Engineer: This site on the sensor histidine kinase TmoS mixes nonpolar side chains with charged ones, along helices and a loop. How does a 68-residue minibinder cover the greasy parts while satisfying the charges?

The target: MAKILIIEDADELRDMMTTLVERMGYEVIVAADGLEGVKMAKSDQPDLIILDLMMPVASGDLTLGYIRSTEGMKDIPVVVVSAHPSARAIAEKLEAYCIEKPFGFPELKKLIDRILQPQVEE

The starting binder: SDEDEMDEIERIFERLIRRLRLRLRRNGSENVKKLERLEKRFKEYMKSVKDVDEFLNAMVKFIQKVLQ

Computed backbone of the complex, before any changes:
């Protein structure tokens, strides 16, 4: 069972995203900021990271940059979630996928499934 | 069963809304009015929703809209 790390500072959205990802059949670990998220990525080695770029502590673009420059986690697939207009450019530069806020459950599910199960054809 | 899962999801939603309302009140009230307005319309819409995935989709969009 694939393990997904959610890095999101908004408690209610983080809890909702946890519910969604568990419904998709994945194991979830959570972090409320980028520093906690990096620690958990190192220790728990998730198969995918969902990262909010608009966090007030340790901004998401710095968090993603650190992940990409760190051996042992630099290749973990990352989905950035953001309402920020530059989010797609940041994701492209740092080899991450991007989903815009507000996102829905089907959109998130389709992207995660495609990343983790790329041979599933419809 | 789907009925048991829907009941659980509704309980999760009510808990999230209660916590969000309390937090918004502590932080100064502008988003509380937004929450109250949107919550009333959201709950009316959700009376017709019977599919768990559709319910979850509406919930996550609602939370994001309130937090905007």
């Amino acid at each position: 069972m694939a393990k997904i790390l959610i890095i999101e500072d908004a408690d209610e959205l983080r809890d909702m995203m946890t519910t969604l990802v568990e419904r998709m059949g994945y194991e979830v670990i959570v972090a409320a900021d980028g520093l906690e998220g990096v620690k958990m990525a190192k220790s728990d080695q998730p198969d995918l990271i969902i990262l909010d770029l608009m966090m007030p502590v340790a901004s998401g673009d710095l968090t993603l940059g650190y992940i990409r420059s760190t051996e042992g986690m630099k290749d973990i697939p990352v989905v950035v979630v953001s309402a920020h207009p530059s989010a797609r450019a940041i994701a492209e530069k740092l080899e991450a996928y991007c989903i815009e806020k507000p996102f829905g459950f089907p959109e998130l599910k389709k992207l995660i499934d495609r990343i983790l199960q790329p041979q599933v054809e419809e | 069963s789907d009925e048991d899962e829907m009941d659980e999801i509704e309980r999760i939603f009510e808990r999230l809304i209660r916590r969000l309302r309390l937090r918004l009140r502590r932080n100064g009230s502008e988003n509380v009015k937004k929450l109250e307005r949107l919550e009333k319309r959201f709950k009316e819409y959700m009376k017709s929703v019977k599919d768990v995935d559709e319910f979850l989709n509406a919930m996550v969009k609602f939370i994001q809209k309130v937090l905007q």

Analyst: Binder helix 1 mainly faces target Glu12, Asp15 and Met16, while helix 3 reaches across target Met16, Leu20 and Arg23 to the stretch from Pro102 to Pro106. All structures and outcomes here are computed, so experiments might disagree.

Engineer: What does E5Q/L67P do?

Analyst: It is predicted to be damaging. In helix 1, Gln5 reduces a salt bridge with target Arg23 to a hydrogen bond. Pro67 gives up a marginal contact and may disturb the end of helix 3, since proline lacks a backbone NH.

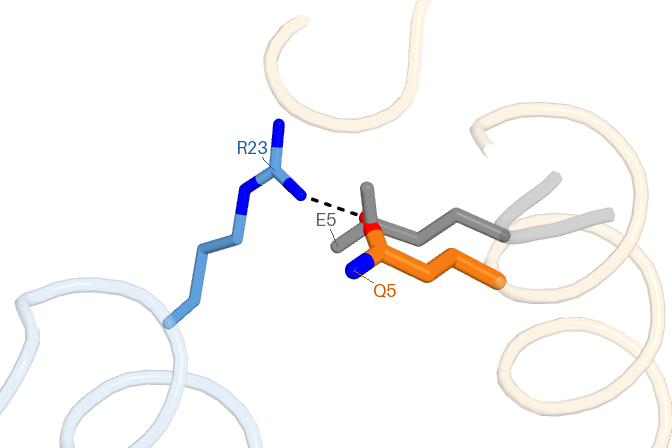
E5Q near target Arg23, with the old side chain gray, the new one orange and target residues blue. Throughout, dashed lines are the polar contacts of just the one model drawn; only those that persist from model to model count as bonds in the text.

Engineer: And L16M/R23L, both in helix 1?

Analyst: Predicted affinity falls sharply. Binder Met16 loses leucine's contact with target Glu12, and binder Leu23 cannot form arginine's salt bridge to it. That acid probably needs a partner.

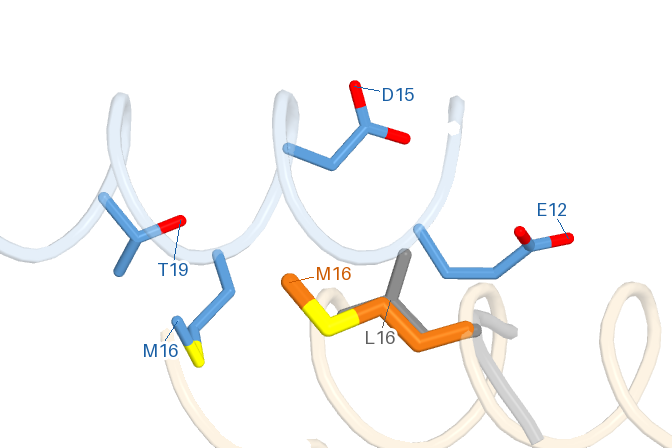
L16M beside target Glu12, Asp15, Met16 and Thr19.

Engineer: What about D53R/N57M in helix 3?

Analyst: The pair is predicted to be strongly deleterious, and no reliable pose emerges. Binder Asp53 pairs with target Arg23, which an arginine could repel. Methionine also lacks the amide that lets binder Asn57 hydrogen-bond to the backbone of target Phe105.

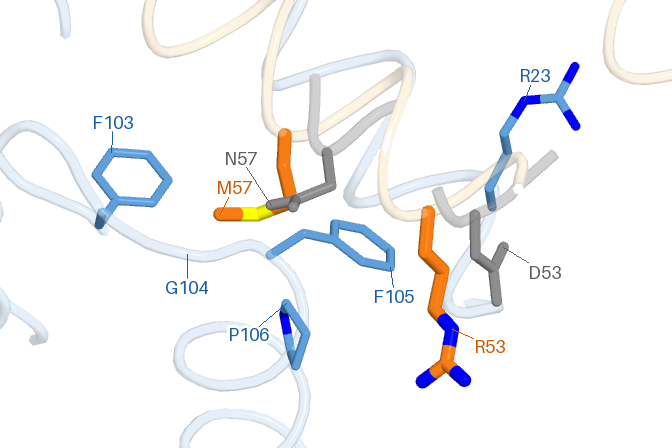
D53R/N57M with target Arg23 and Phe103 through Pro106.

Engineer: How does R23Q/M59F fare?

Analyst: It is predicted to destabilize the complex greatly. Binder Gln23 hydrogen-bonds to target Glu12 but supplies no countercharge. In helix 3, Phe59 only grazes target Met16, perhaps because a rigid ring adapts less readily than methionine.

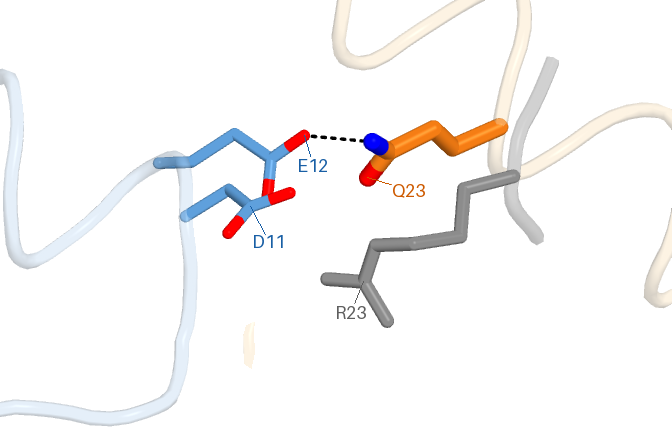
R23Q near target Asp11 and Glu12.

Engineer: And R19K/L56I?

Analyst: Predicted affinity drops steeply. Lys19 in helix 1 keeps the salt bridge to target Asp15. In helix 3, however, Ile56 reaches only target Phe105, whereas leucine also covers target Leu20 and Arg23. Branching closer to the backbone may fit poorly there.

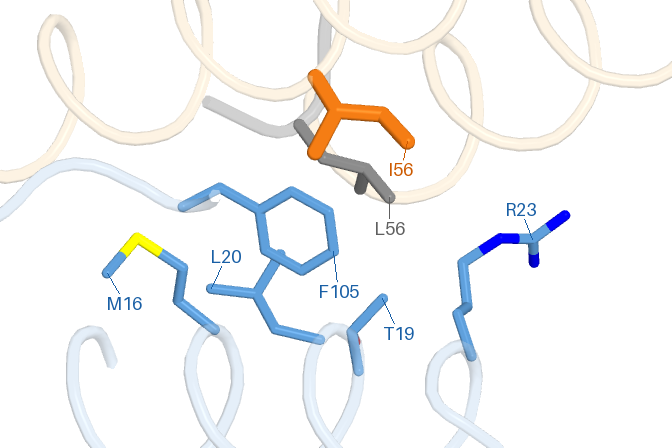
L56I with target Met16, Thr19, Leu20, Arg23 and Phe105.

Engineer: What happens with V60A/I63V in helix 3?

Analyst: This is predicted to be advantageous, and becomes the best design so far. Ala60 keeps only target Met16, giving up target Leu20, Phe103 and Gly104. Val63 retains target Glu12 and Leu13 and adds Met16, which binder Gln64 now meets too. Smaller side chains may let the helix settle better, though neither substitution is tested alone.

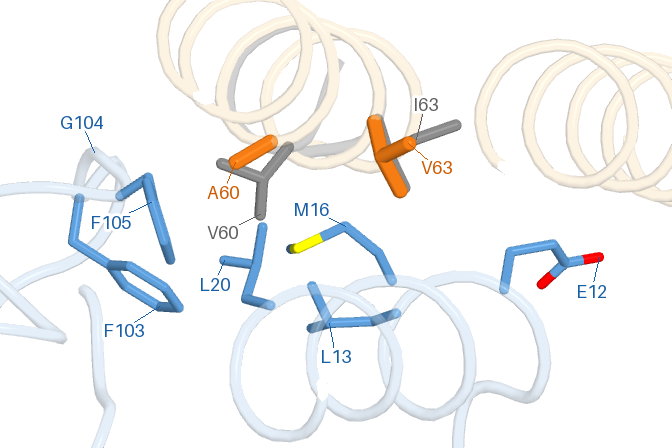
V60A/I63V among target Glu12, Leu13, Met16, Leu20 and Phe103 through Phe105.

Engineer: Building on that, what about I9V/L16F in helix 1?

Analyst: The result is predicted to be deleterious. Binder position 9 has no lasting target contact either way. Binder Phe16 loses target Met16, and binder Arg19 and Leu20 stop packing against target Glu12, suggesting that the ring displaces its neighbours.

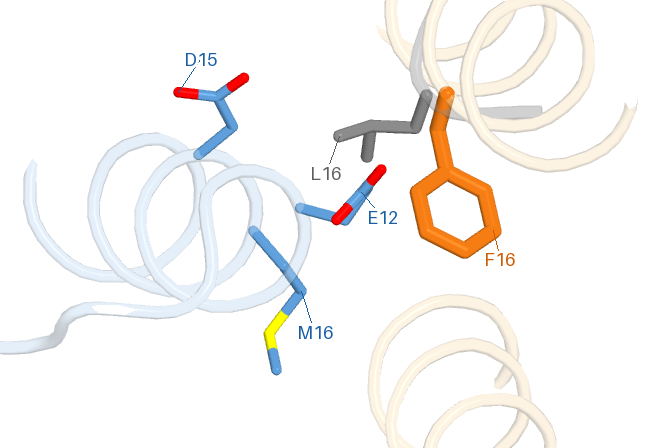
L16F beside target Glu12, Asp15 and Met16.

Engineer: And R19M/L56F?

Analyst: It is predicted to be severely damaging, with no dependable pose to inspect. Methionine removes the charge of binder Arg19, which in this design pairs with target Asp11. Phenylalanine may also crowd the space binder Leu56 fills.

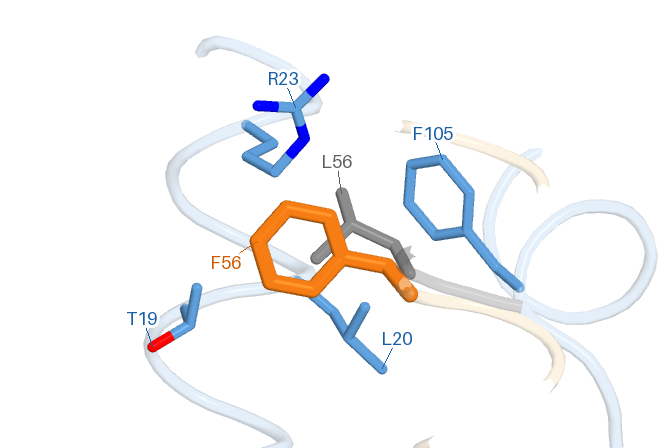
L56F with target Thr19, Leu20, Arg23 and Phe105.

Engineer: What of I12L/L20I, two isomer swaps in helix 1?

Analyst: Predicted affinity falls. Binder Leu12 makes fuller contact with target Thr19, and binder Ile20 still meets target Glu12. Meanwhile binder Met59 and Val63 lose those same respective partners, so helix 1 may gain at helix 3's expense.

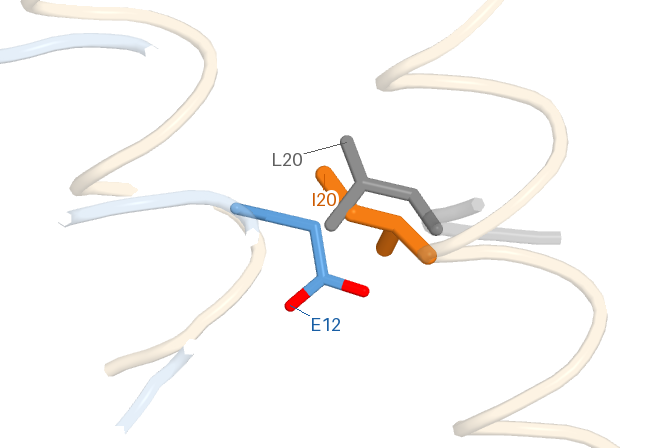
L20I next to target Glu12.

Engineer: How about L56F/M59L?

Analyst: These are predicted to destabilize the complex substantially. Binder Phe56 keeps leucine's partners and adds target Thr19, while binder Leu59 loses Thr19 and leaves the interface. Binder Arg19 and Val63 also stop packing on target Glu12, so the local gain may disrupt the wider fit.

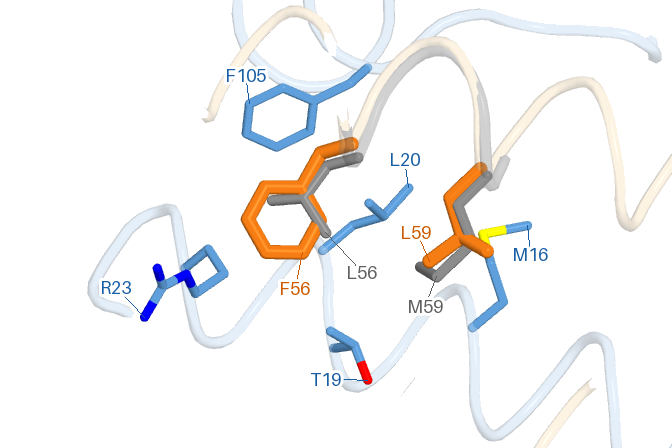
L56F/M59L with target Met16, Thr19, Leu20, Arg23 and Phe105.

Engineer: What does L16I/K61Y do?

Analyst: It is predicted to be beneficial, giving a new best design so far. Binder Ile16 keeps target Glu12 and Met16 and adds Asp15. In helix 3, Lys61 hardly reaches the target loop, but Tyr61 lies against target Pro102, Phe103 and Gly104, hydrogen-bonding to the Gly104 backbone and to Glu107. A ring with a polar tip plausibly suits that exposed backbone, although the two substitutions share the credit.

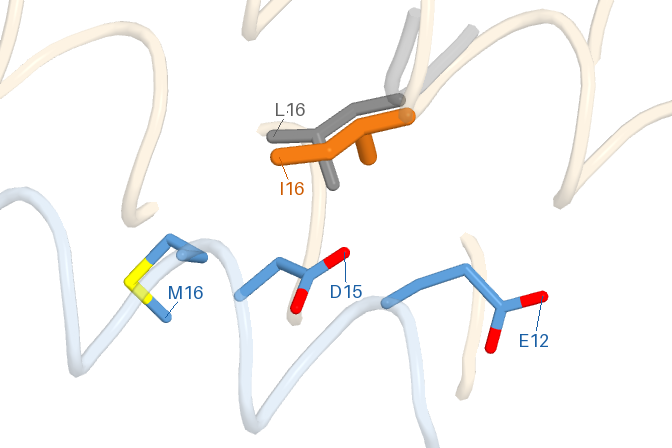
L16I beside target Glu12, Asp15 and Met16.

Engineer: From that design, what about R19M/M46I?

Analyst: Predicted affinity falls a long way. Binder Met19 touches target Glu12 and Leu13 but cannot keep arginine's salt bridge, which in this design is to target Asp15. Binder Arg23 loses its bridge to target Glu12 as well. Position 46, in helix 2, stays off the interface.

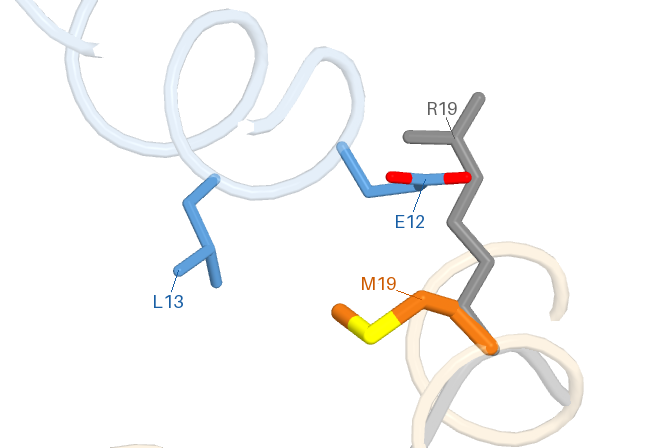
R19M near target Glu12 and Leu13, with the old binder laid onto the new pose.

Engineer: And R19M/A58F?

Analyst: This is predicted to be highly deleterious. Position 58 in helix 3 has no regular target contact before or after, yet the same two salt bridges disappear. That repetition points to the loss of binder Arg19.

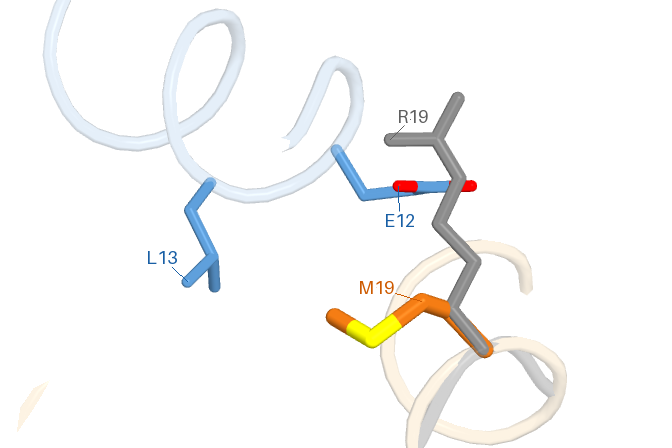
R19M with target Glu12 and Leu13, the old binder superimposed on the new pose.

Engineer: What comes of L20R/N57T?

Analyst: The complex is predicted to be greatly destabilized. Binder Arg20 only brushes target Glu12, where leucine packs. Binder Thr57 preserves the backbone hydrogen bond to target Phe105 but trades target Pro106 for Gly104. Binder Val52 and Asp53 both let go of target Arg23, suggesting a broader shift.

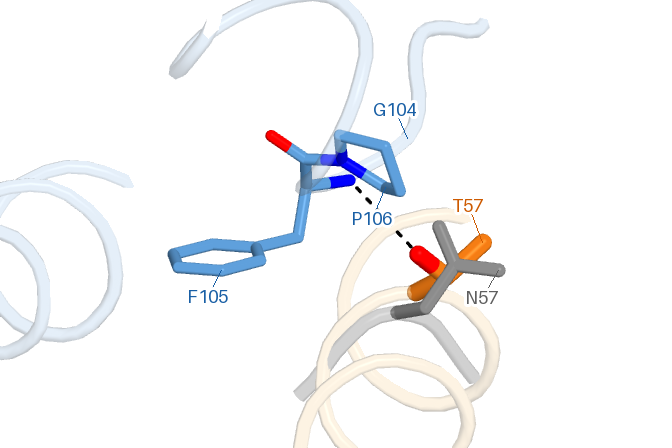
N57T beside target Gly104, Phe105 and Pro106.

Engineer: How does I16N/R19K compare?

Analyst: Predicted affinity is much lower. Binder Asn16 hydrogen-bonds to target Asp15 but abandons target Glu12 and Met16, and Lys19 this time makes no salt bridge. One polar contact apparently cannot repay those losses.

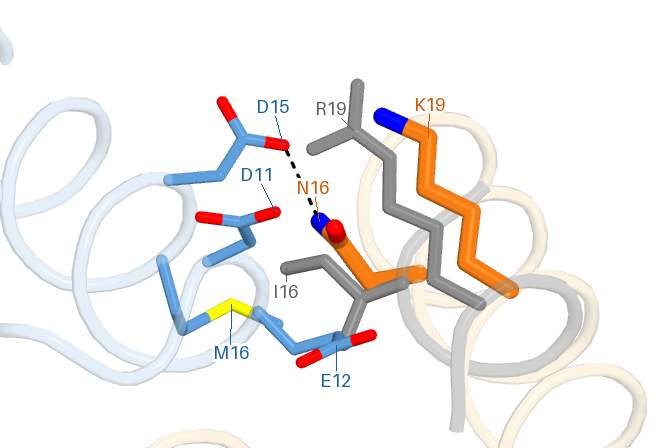
I16N/R19K with target Asp11, Glu12, Asp15 and Met16.

Engineer: And I17A/R19M?

Analyst: It is predicted to be very damaging. Binder Met19 again meets target Glu12 and Leu13 without a salt bridge, and binder Ile16 slips off target Asp15. Position 17 in helix 1 has no settled target contact, though shrinking it could loosen the binder's own packing.

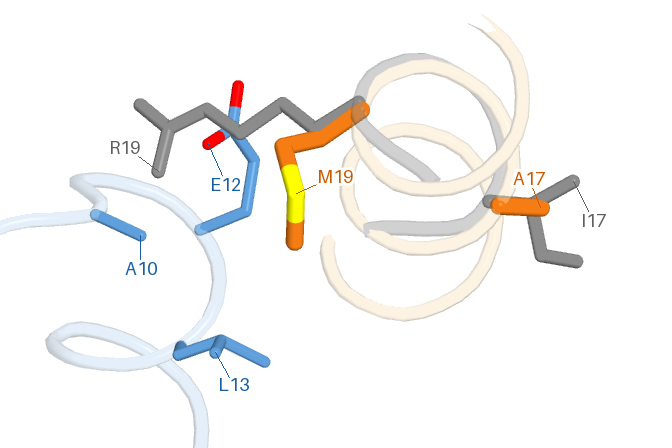
I17A/R19M near target Ala10, Glu12 and Leu13, with the old binder laid onto the new pose.

Engineer: What about E5A/D53W?

Analyst: Predicted affinity falls markedly. Binder Trp53 keeps target Phe105 and adds Lys109, but both salt bridges to target Arg23 vanish. The new packing seemingly cannot replace that charge pairing.

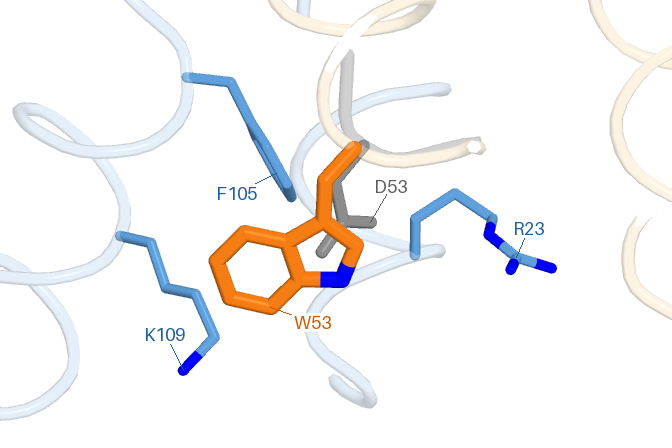
D53W with target Arg23, Phe105 and Lys109.

Engineer: So which design is best overall?

Analyst: The one carrying L16I/V60A/K61Y/I63V, which is predicted to bind far better than the start, with a confidently modelled interface.

Its sequence: SDEDEMDEIERIFERIIRRLRLRLRRNGSENVKKLERLEKRFKEYMKSVKDVDEFLNAMAYFVQKVLQ

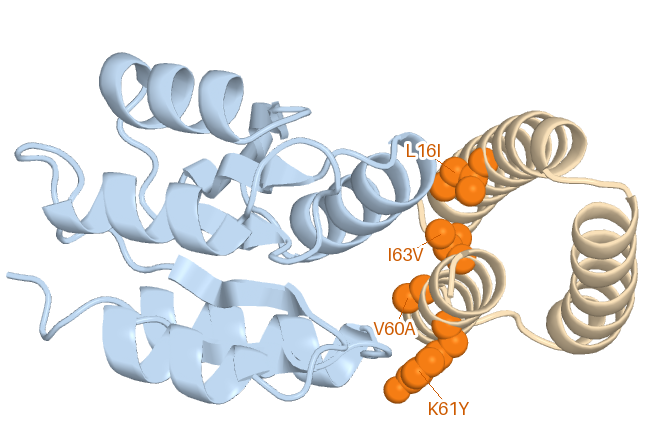
The final complex, with the target pale blue, the binder pale orange and side chains that differ from the start as orange spheres.

Engineer: What does this target want from a binder?

Analyst: The predictions favor charge pairing at both ends of the site: binder Glu5 and Asp53 against target Arg23, and binder Arg19 and Arg23 against target Asp15 and Glu12. Between them, they favor aliphatic packing, with binder Ile16, Met59 and compact Ala60 and Val63 around target Met16, binder Leu20 on target Glu12, and binder Leu56 on target Leu20 and Phe105. Along the target's loop and adjoining helix, binder Asn57, Tyr61 and Gln64 combine packing with hydrogen bonds to backbone.

Every round changes two residues, so single-position lessons remain inferences. Still, the predictions argue against removing those charges, putting phenylalanine at binder positions 16, 56 or 59, or making positions 16 or 20 polar.